# Designing a nanobody against a plasmid stabilization protein

The target is a plasmid stabilization protein from Hyphomicrobiales, or possibly one domain of it.

Target sequence: MRVELAAKAESDLRDIALFIAADNPARAMSFYEELETACLELARFPERFQVIHSSDGAEIRRRVYGKYVILYRFFKIRIVVLRVVRGSINLDALFDGSDSEI

Starting nanobody, numbered sequentially along the chain: QVQLQESGGGLVQAGGSLRLSCTYSGQTFIINLMGWFRQAPGKERETVATIRFGGGRTQYADAVKGRFTISRDNAKDTVYLEMNSLKPEDTAVYYCASISTGGGFKFSVNWGQGTQVTVSS

In silico complex, binder last:
Amino acid sequence: MRVELAAKAESDLRDIALFIAADNPARAMSFYEELETACLELARFPERFQVIHSSDGAEIRRRVYGKYVILYRFFKIRIVVLRVVRGSINLDALFDGSDSEI
Amino acid sequence: QVQLQESGGGLVQAGGSLRLSCTYSGQTFIINLMGWFRQAPGKERETVATIRFGGGRTQYADAVKGRFTISRDNAKDTVYLEMNSLKPEDTAVYYCASISTGGGFKFSVNWGQGTQVTVSS
């Protein structure tokens, strides 16, 4: 089973790391590795995390990691990480303008 | 891996100026940010200045604002730190660092070897 990053998820991870790296490059590296591990671990039990949105048969699930949430979709043998965002962000707003393209 | 080579350190009197250079090469990933960091004896390493490669946004530590300027020369693959009005408390080893990303989860932090800056009274 393969874990893939959507373009927005790649940008999310980069932005998180760069924000930290401006003050602490070593911590940015270690935290990026933590997030990478949390994303890759989704392949072990892809259905264990809560479904938070369902549209057109597509289920979006949420994994909480510290102050962040990993939003992903599981379909057949693929996991696509859609976003990695602050847990305080309004998740409903993410889905309003772009149903399957968050 | 990104290779970083620093130069321009040395001994200077208070009130003087130095320009540090950091030449980067061998990048297999996209460099997103570079910066200068310094460590004085007995102290933790601290940020001096950073520059984003996309858009060129700069940030400075409060202690150096108005005295130091970070800049980038794309043609020479070099990032500079112009240090003016130097004070004895600026004495430290100055390190260049790069933060790079590639496709997927590719992310790296690379450090230069450091260059000594000594500011005498």
């Amino acid at each position: 089973m393969r874990v893939e990053l959507a373009a927005k998820a790649e940008s999310d991870l980069r932005d998180i790391a760069l924000f930290i790296a401006a003050d602490n490059p070593a911590r940015a590296m270690s935290f990026y590795e933590e997030l990478e591990t949390a994303c890759l671990e989704l392949a072990r039990f892809p259905e264990r995390f809560q479904v938070i949105h369902s549209s057109d048969g597509a289920e979006i699930r949420r994994r909480v990691y510290g102050k962040y949430v990993i939003l992903y979709r599981f379909f057949k043998i693929r996991i696509v990480v859609l976003r990695v965002v602050r847990g305080s962000i309004n998740l409903d707003a993410l889905f309003d303008g772009s149903d399957s393209e968050i | 891996q990104v290779q970083l080579q620093e130069s321009g350190g040395g001994l200077v009197q208070a009130g003087g100026s130095l320009r540090l250079s950091c030449t980067y090469s061998g990048q297999t990933f996209i460099i997103n940010l570079m910066g200068w960091f310094r460590q004085a004896p007995g102290k933790e390493r601290e940020t001096v200045a950073t520059i984003r490669f996309g858009g060129g946004r700069t940030q400075y530590a409060d202690a150096v604002k108005g005295r130091f300027t970070i800049s980038r020369d794309n043609a020479k693959d070099t990032v500079y730190l112009e240090m003016n009005s130097l004070k004895p408390e600026d004495t430290a080893v100055y390190y260049c660092a790069s933060i790079s990303t590639g496709g997927g989860f590719k992310f790296s932090v690379n450090w230069g070897q450091g260059t000594q800056v000594t500011v005498s009274s």

All structures here are computer models, and all binding outcomes are predicted from them rather than measured.

## Round 1

Q: What does F105L+F107Y, in CDR3, do to the starting design?

A: Computed binding drops sharply. Binder F105 originally rests against target L5, L13, E36, C39 and L40, and F107 against A17, A28, M29 and Y32. The variant cannot be placed reliably. Shrinking one side chain and adding a hydroxyl to the other could each spoil these largely nonpolar contacts. The starting design remains the current lead.

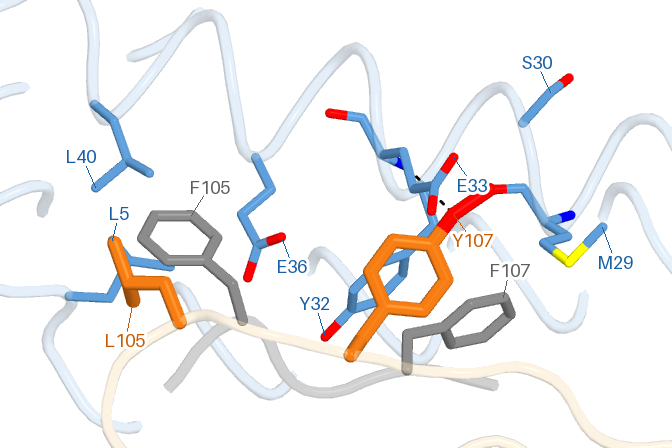
F105L+F107Y near target L5, M29, Y32, E36 and L40, with old side chains gray, new ones orange and target residues blue. In every panel, a dashed line is a polar contact in that particular model; some don't hold up in repeat predictions, and the text doesn't count them.

## Round 2

Q: How does R52K, in CDR2, fare?

A: It underperforms badly in silico and is dropped. Binder R52 lies against target L18, whereas the lysine variant has no dependable docking position. Both residues are positive, so arginine's length or flat tip may matter more than charge alone.

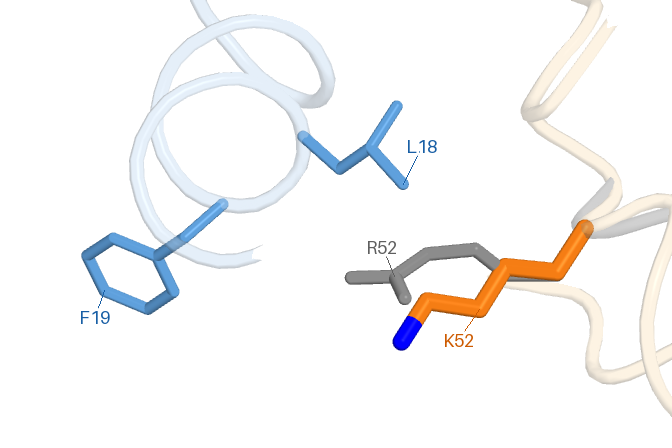
R52K, laid onto the earlier design's pose, beside target L18 and F19.

## Round 3

Q: What comes of N32D+F107L, in CDR1 and CDR3?

A: The pair is predicted to be beneficial and becomes the current lead. Binder N32 touched target R14 and L18, while D32 keeps only L18. L107 retains phenylalanine's neighbors, target A17, A28, M29 and Y32, so a ring seems unnecessary there.

Elsewhere, binder L33 gains target A22 and F105 gains L35, while I99 loses L18 and G104 loses its backbone hydrogen bond to E10. Neither change can be credited alone.

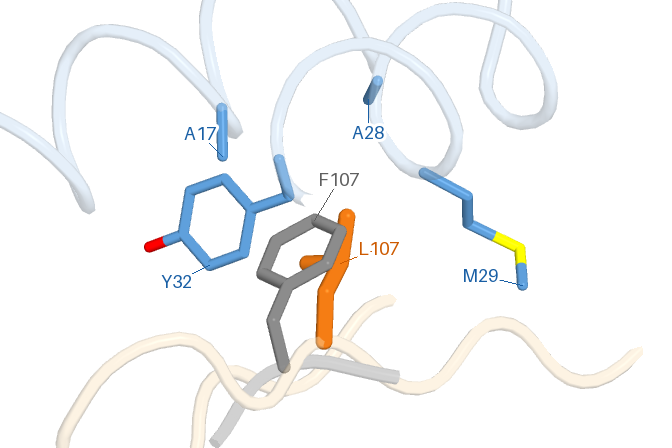
F107L among target A17, A28, M29 and Y32.

## Round 4

Q: What happens with L107Y alone?

A: It is predicted to destabilize the complex severely, and leucine stays. Binder L107 sits among target A17, A28, M29 and Y32, but tyrosine yields no trustworthy arrangement. Since phenylalanine fitted in the starting design, the hydroxyl is a likely culprit in this greasy patch.

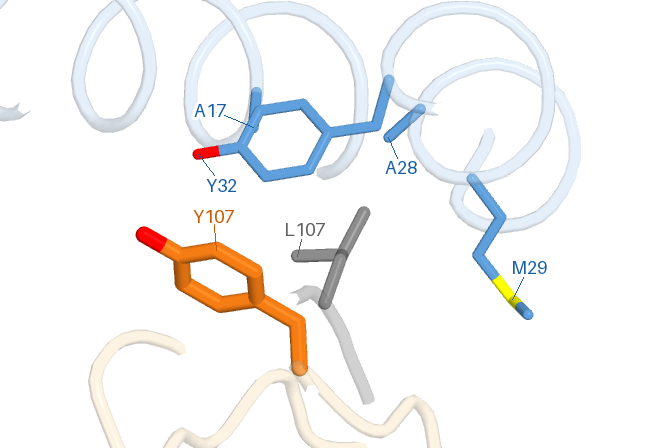
L107Y, laid onto the earlier design's pose, with target A17, A28, M29 and Y32.

## Round 5

Q: How does D32H+R52Y compare with the current lead?

A: Computed binding is far lower, so neither change is kept. Binder D32 and R52 both touch target L18, and with rings in their place the model finds no convincing fit. Crowding around that leucine is one possible cause.

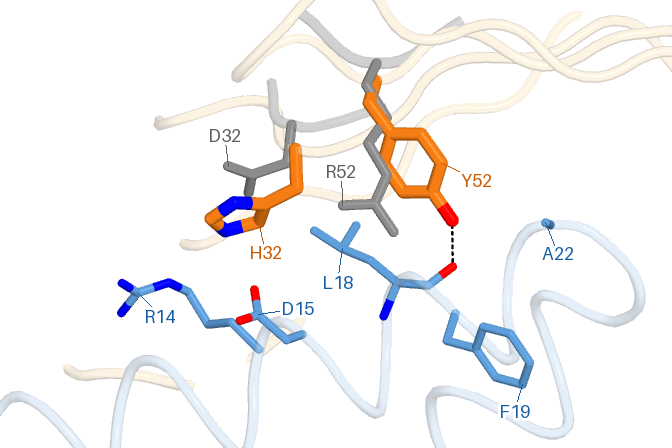
D32H+R52Y near target R14, D15, L18, F19 and A22.

## Round 6

Q: What is the effect of D32R+G103P?

A: The pair is predicted to be strongly deleterious and is discarded. Binder D32 touched target L18, G103 had no lasting contact, and the variant's placement is uncertain. Arginine may be repelled by nearby target R14, or proline may restrict the shape of CDR3.

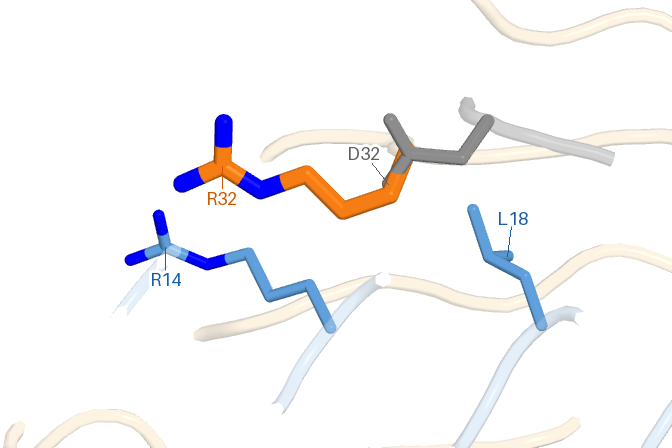
D32R beside target R14 and L18.

## Round 7

Q: Where does G104N, in CDR3, leave the design?

A: It underperforms the current lead by a wide margin in silico. Binder G104 grazes target L5, E10, L13 and Y32, while asparagine only brushes E36. Binder F105 gains target Y32 but loses L35, L33 gains L18, and R52 forms a salt bridge with D15. These shifts suggest a less favorable seating, though they do not clearly explain the loss. Glycine stays.

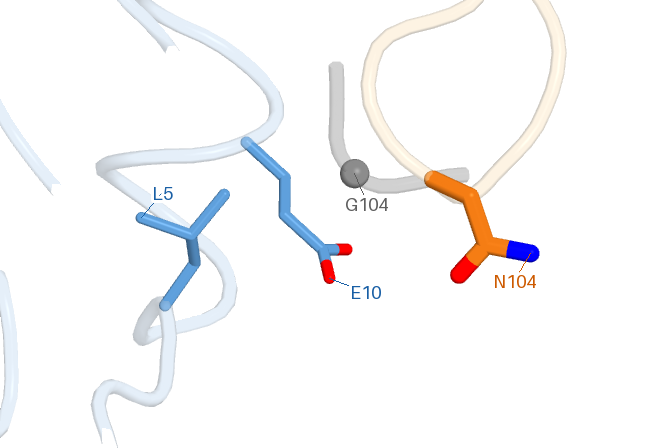
G104N near target L5 and E10.

## Round 8

Q: What does L33D+F105Y, in CDR1 and CDR3, do?

A: Computed binding falls steeply, and the pair is set aside. Binder L33 covers target A21 and A22, and F105 nestles among L5, L13, L35, E36 and C39. No reliable complex emerges for the variant. Both changes bring polar groups to mostly nonpolar surfaces, where shedding water would probably be costly.

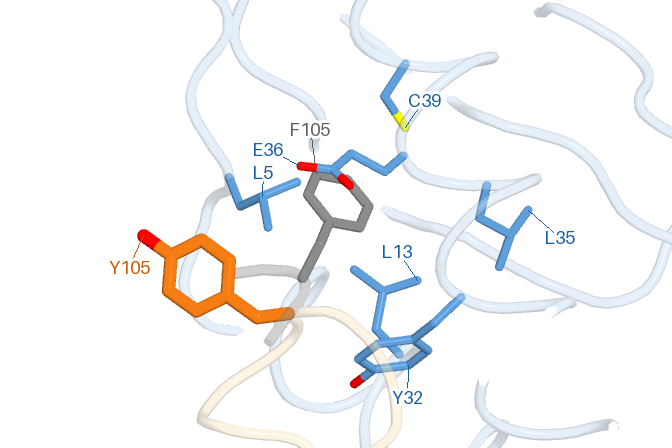
F105Y, laid onto the earlier design's pose, with target L5, L13, Y32, L35, E36 and C39.

## Round 9

Q: How does G104A turn out?

A: It is predicted to be deleterious and is not kept. Alanine's methyl group settles against target L5, which glycine only skimmed. That contact does not explain the decline; perhaps it is too small to repay the loop's lost flexibility.

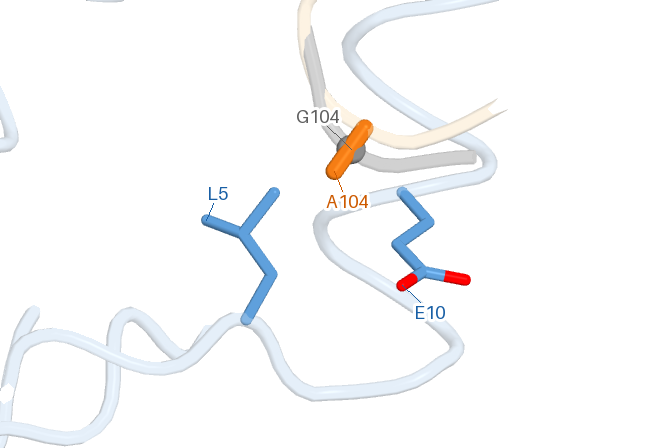
G104A near target L5 and E10.

## Round 10

Q: What follows from L107V?

A: Computed binding goes down, so leucine remains. Valine still meets target M29 and Y32 but no longer reaches A17 or A28. It is suitably nonpolar, yet apparently too short to fill the site.

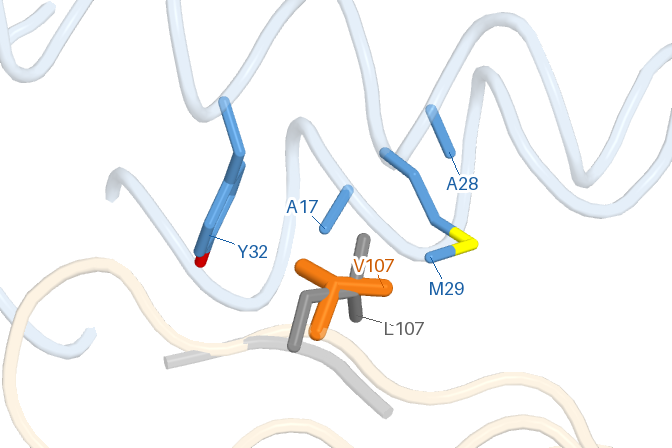
L107V with target A17, A28, M29 and Y32.

## Round 11

Q: How does the CDR3 pair G104Y+K106R perform?

A: It underperforms heavily in silico and is not carried forward. Binder Y104 leans on target L5 and E10, which glycine only grazed, and R106 just brushes target Y32, as lysine did. Binder R52 again forms a salt bridge with target D15. These contacts leave the loss unexplained, and neither change can be singled out.

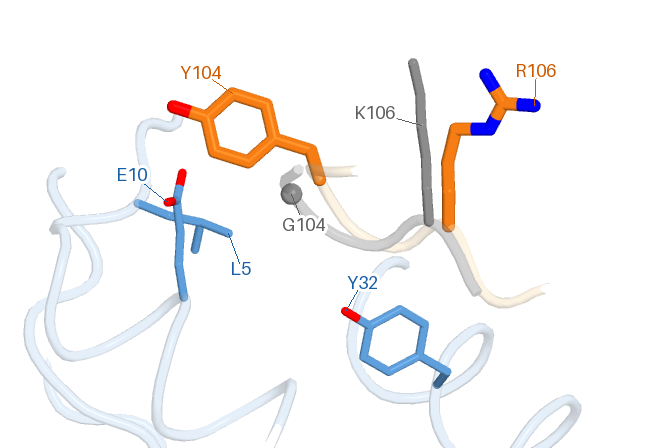
G104Y+K106R near target L5, E10 and Y32.

## Round 12

Q: What is the result of L33E+L107F?

A: The pair is predicted to destabilize the complex greatly and is dropped. Binder L33 lay on target A21 and A22, and L107 among A17, A28, M29 and Y32, but the variant does not dock convincingly. F107 was accommodated in the starting design, so suspicion falls more on placing a charge against two alanines.

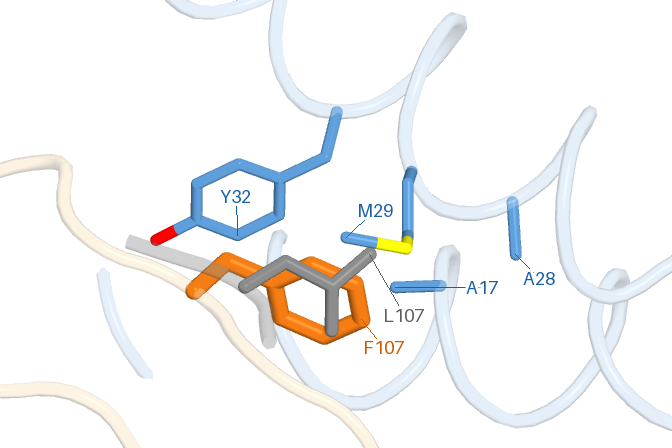
L107F among target A17, A28, M29 and Y32.

## Round 13

Q: What about D32R+R52Y?

A: Computed binding goes down a long way, and the current lead stands. Both original binder residues touch target L18, while the variant has no well-defined position. Each change has already appeared in a different losing pair, so either or both may be responsible.

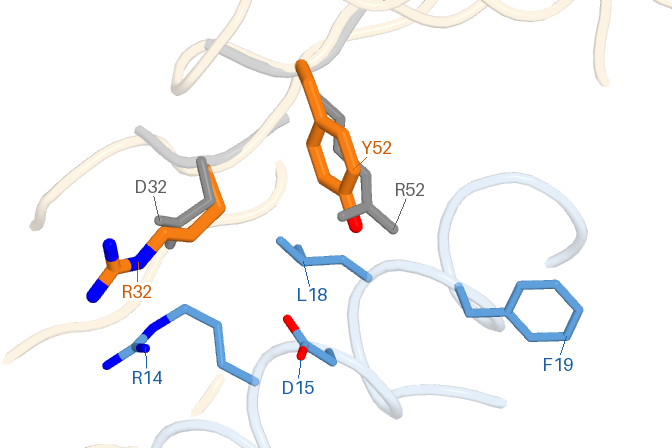
D32R+R52Y, laid onto the earlier design's pose, near target R14, D15, L18 and F19.

## Round 14

Q: What does T101E+L107W, within CDR3, bring?

A: It is predicted to be highly deleterious and is discarded. Binder T101 touches and hydrogen-bonds to target R14, and L107 occupies the patch around M29. The variant cannot be modeled on the target with confidence. Glutamate could in principle pair with R14, but it may not fit, or tryptophan may overfill its site.

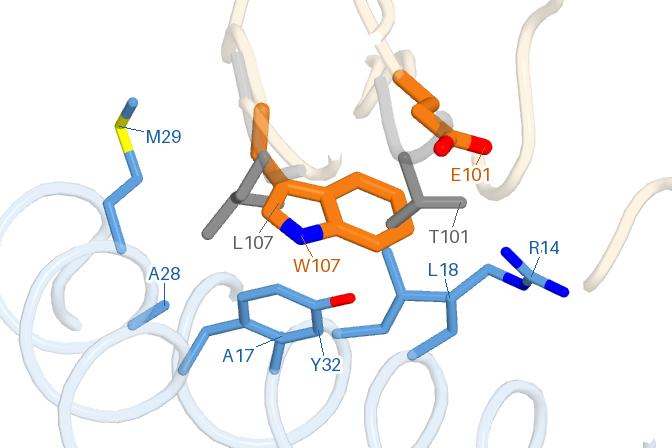
L107W+T101E with target R14, A17, L18, A28, M29 and Y32.

## Round 15

Q: How does T101V fare?

A: It outperforms the current lead in silico and takes its place. Valine swaps threonine's hydroxyl for a methyl group, giving up the hydrogen bond to target R14. It still lies against R14 and adds target A17, L18 and Y32. Binder D32 also gains contact with R14, and G104 recovers its backbone hydrogen bond to target E10. Nonpolar packing appears to be worth more here than the lost bond.

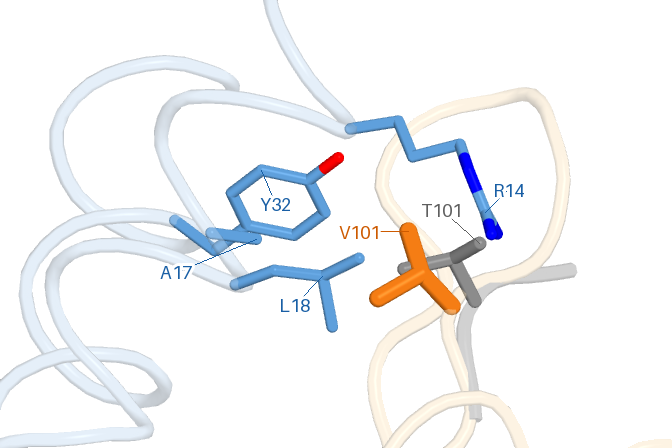
T101V among target R14, A17, L18 and Y32.

## Round 16

Q: What happens with D32W?

A: Computed binding declines dramatically, so aspartate stays. In the current lead, binder D32 touches target R14 and L18 and forms a salt bridge with R14. Tryptophan meets target R14 and Y32 but cannot make that bridge. Binder V101 loses R14 and L18, L33 trades target A22 for L18, and I99 gains P25. The large ring seems to displace its neighbors as well as removing a charge pair.

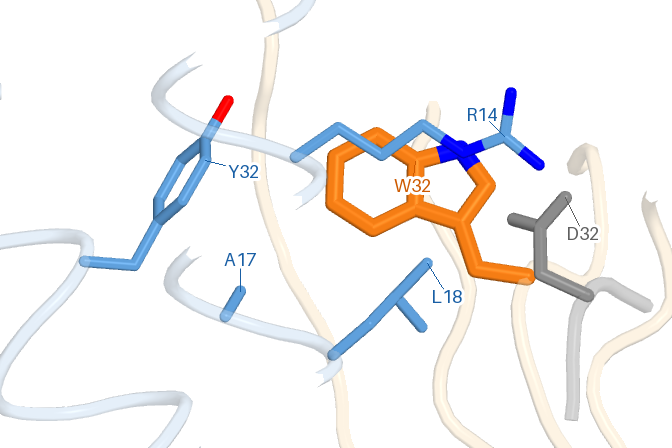
D32W with target R14, A17, L18 and Y32.

## Round 17

Q: And D32Y?

A: Tyrosine is predicted to destabilize the complex markedly and is not kept. The variant finds no reliable position, where aspartate touched target L18 and paired with R14. This fits a site that prefers a small side chain, like aspartate or the original asparagine.

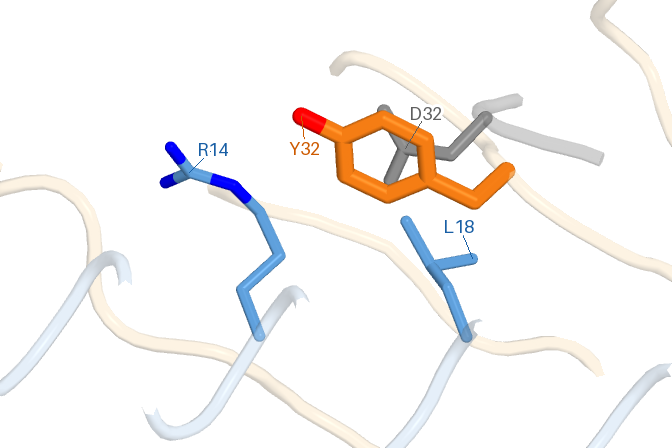
D32Y beside target R14 and L18.

## Round 18

Q: What comes of G104Y+L107I?

A: Computed binding goes up, and this becomes the current lead. Binder Y104 keeps glycine's backbone hydrogen bond to target E10. It also rests on L5 and hydrogen-bonds to the backbone of V3, both in a target strand. Binder I107 keeps target A28, M29 and Y32 but loses A17.

Reaching the strand plausibly helps, though neither change is tested alone. G104Y was also part of the losing pair in round 11, with K106R and without T101V or L107I, so its value may depend on its surroundings.

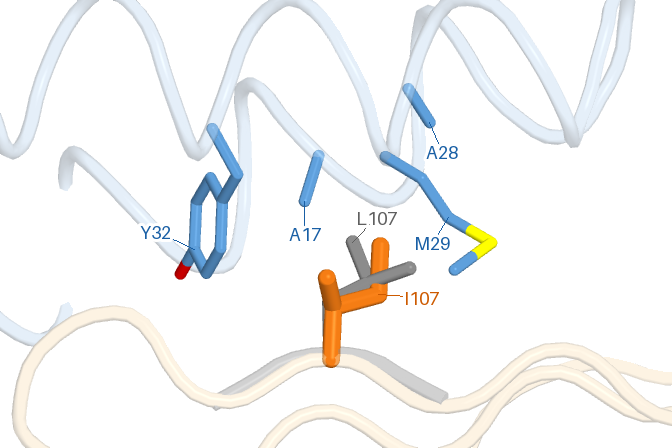
L107I with target A17, A28, M29 and Y32.

## Round 19

Q: What is the effect of L33F+K106G?

A: The pair underperforms severely in silico and is dropped. Binder L33 covered target A21 and A22, K106 only skimmed target Y32, and the variant has no dependable placement. Phenylalanine may be too bulky against the alanines, or glycine may loosen CDR3.

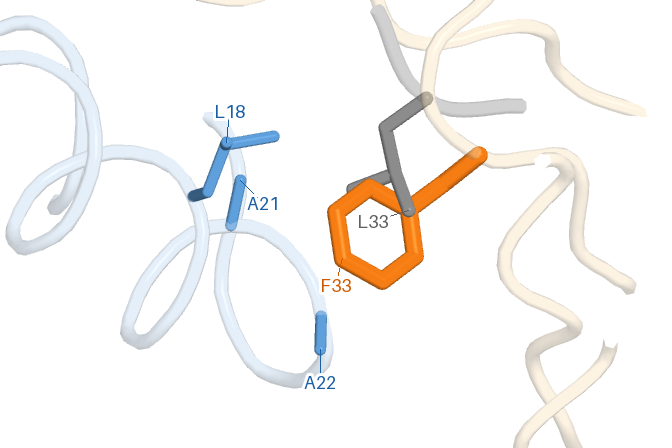
L33F near target L18, A21 and A22.

## The final design

The best design is the one from round 18, which differs from the start by N32D+T101V+G104Y+F107I. It is predicted to bind far better than the starting nanobody, and its interface is modeled with confidence.

Final sequence: QVQLQESGGGLVQAGGSLRLSCTYSGQTFIIDLMGWFRQAPGKERETVATIRFGGGRTQYADAVKGRFTISRDNAKDTVYLEMNSLKPEDTAVYYCASISVGGYFKISVNWGQGTQVTVSS

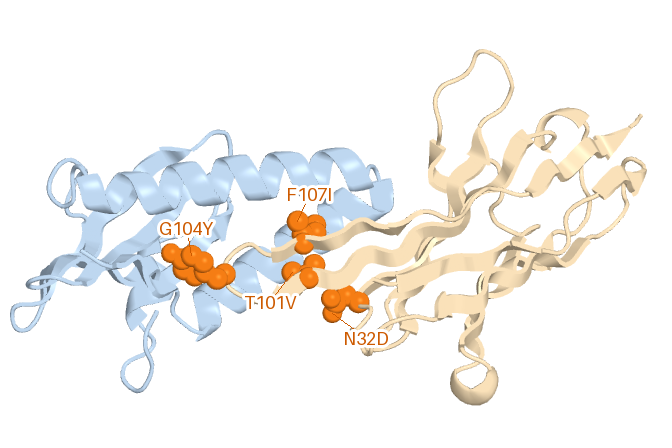
The whole final complex, with the target pale blue, the binder pale orange and the side chains that differ from the start as orange spheres.

## What this target wants from a binder

The predictions favor nonpolar CDR3 side chains fitted closely to the target's helices. Binder F105 sits among target L5, L13, L35, E36 and C39, and valine at binder position 101 covers target R14, L18 and Y32. Position 107, facing target A28, M29 and Y32, suits leucine or isoleucine and accommodates phenylalanine. Valine appears too short there, and tyrosine is strongly disfavored.

The favored polar contacts are binder D32's salt bridge with target R14 and Y104's hydrogen bonds to V3 and E10, although Y104 comes out ahead only alongside V101 and I107. Binder R52 is best kept against target L18, and L33 against A21 and A22. Other contacts persist but were never varied: binder F37, V109 and W111 surround target P25, I99 meets A21, T50 meets A22, and T47 hydrogen-bonds to the backbone of A22 and D23.

The models argue against large rings at binder position 32, lysine at 52, and alanine or asparagine at 104. Arginine at 32, acidic residues at 33 and replacements for F105 also look risky, though they appear only in paired changes. An added contact or salt bridge is no guarantee of better computed binding, since several losing variants gain one.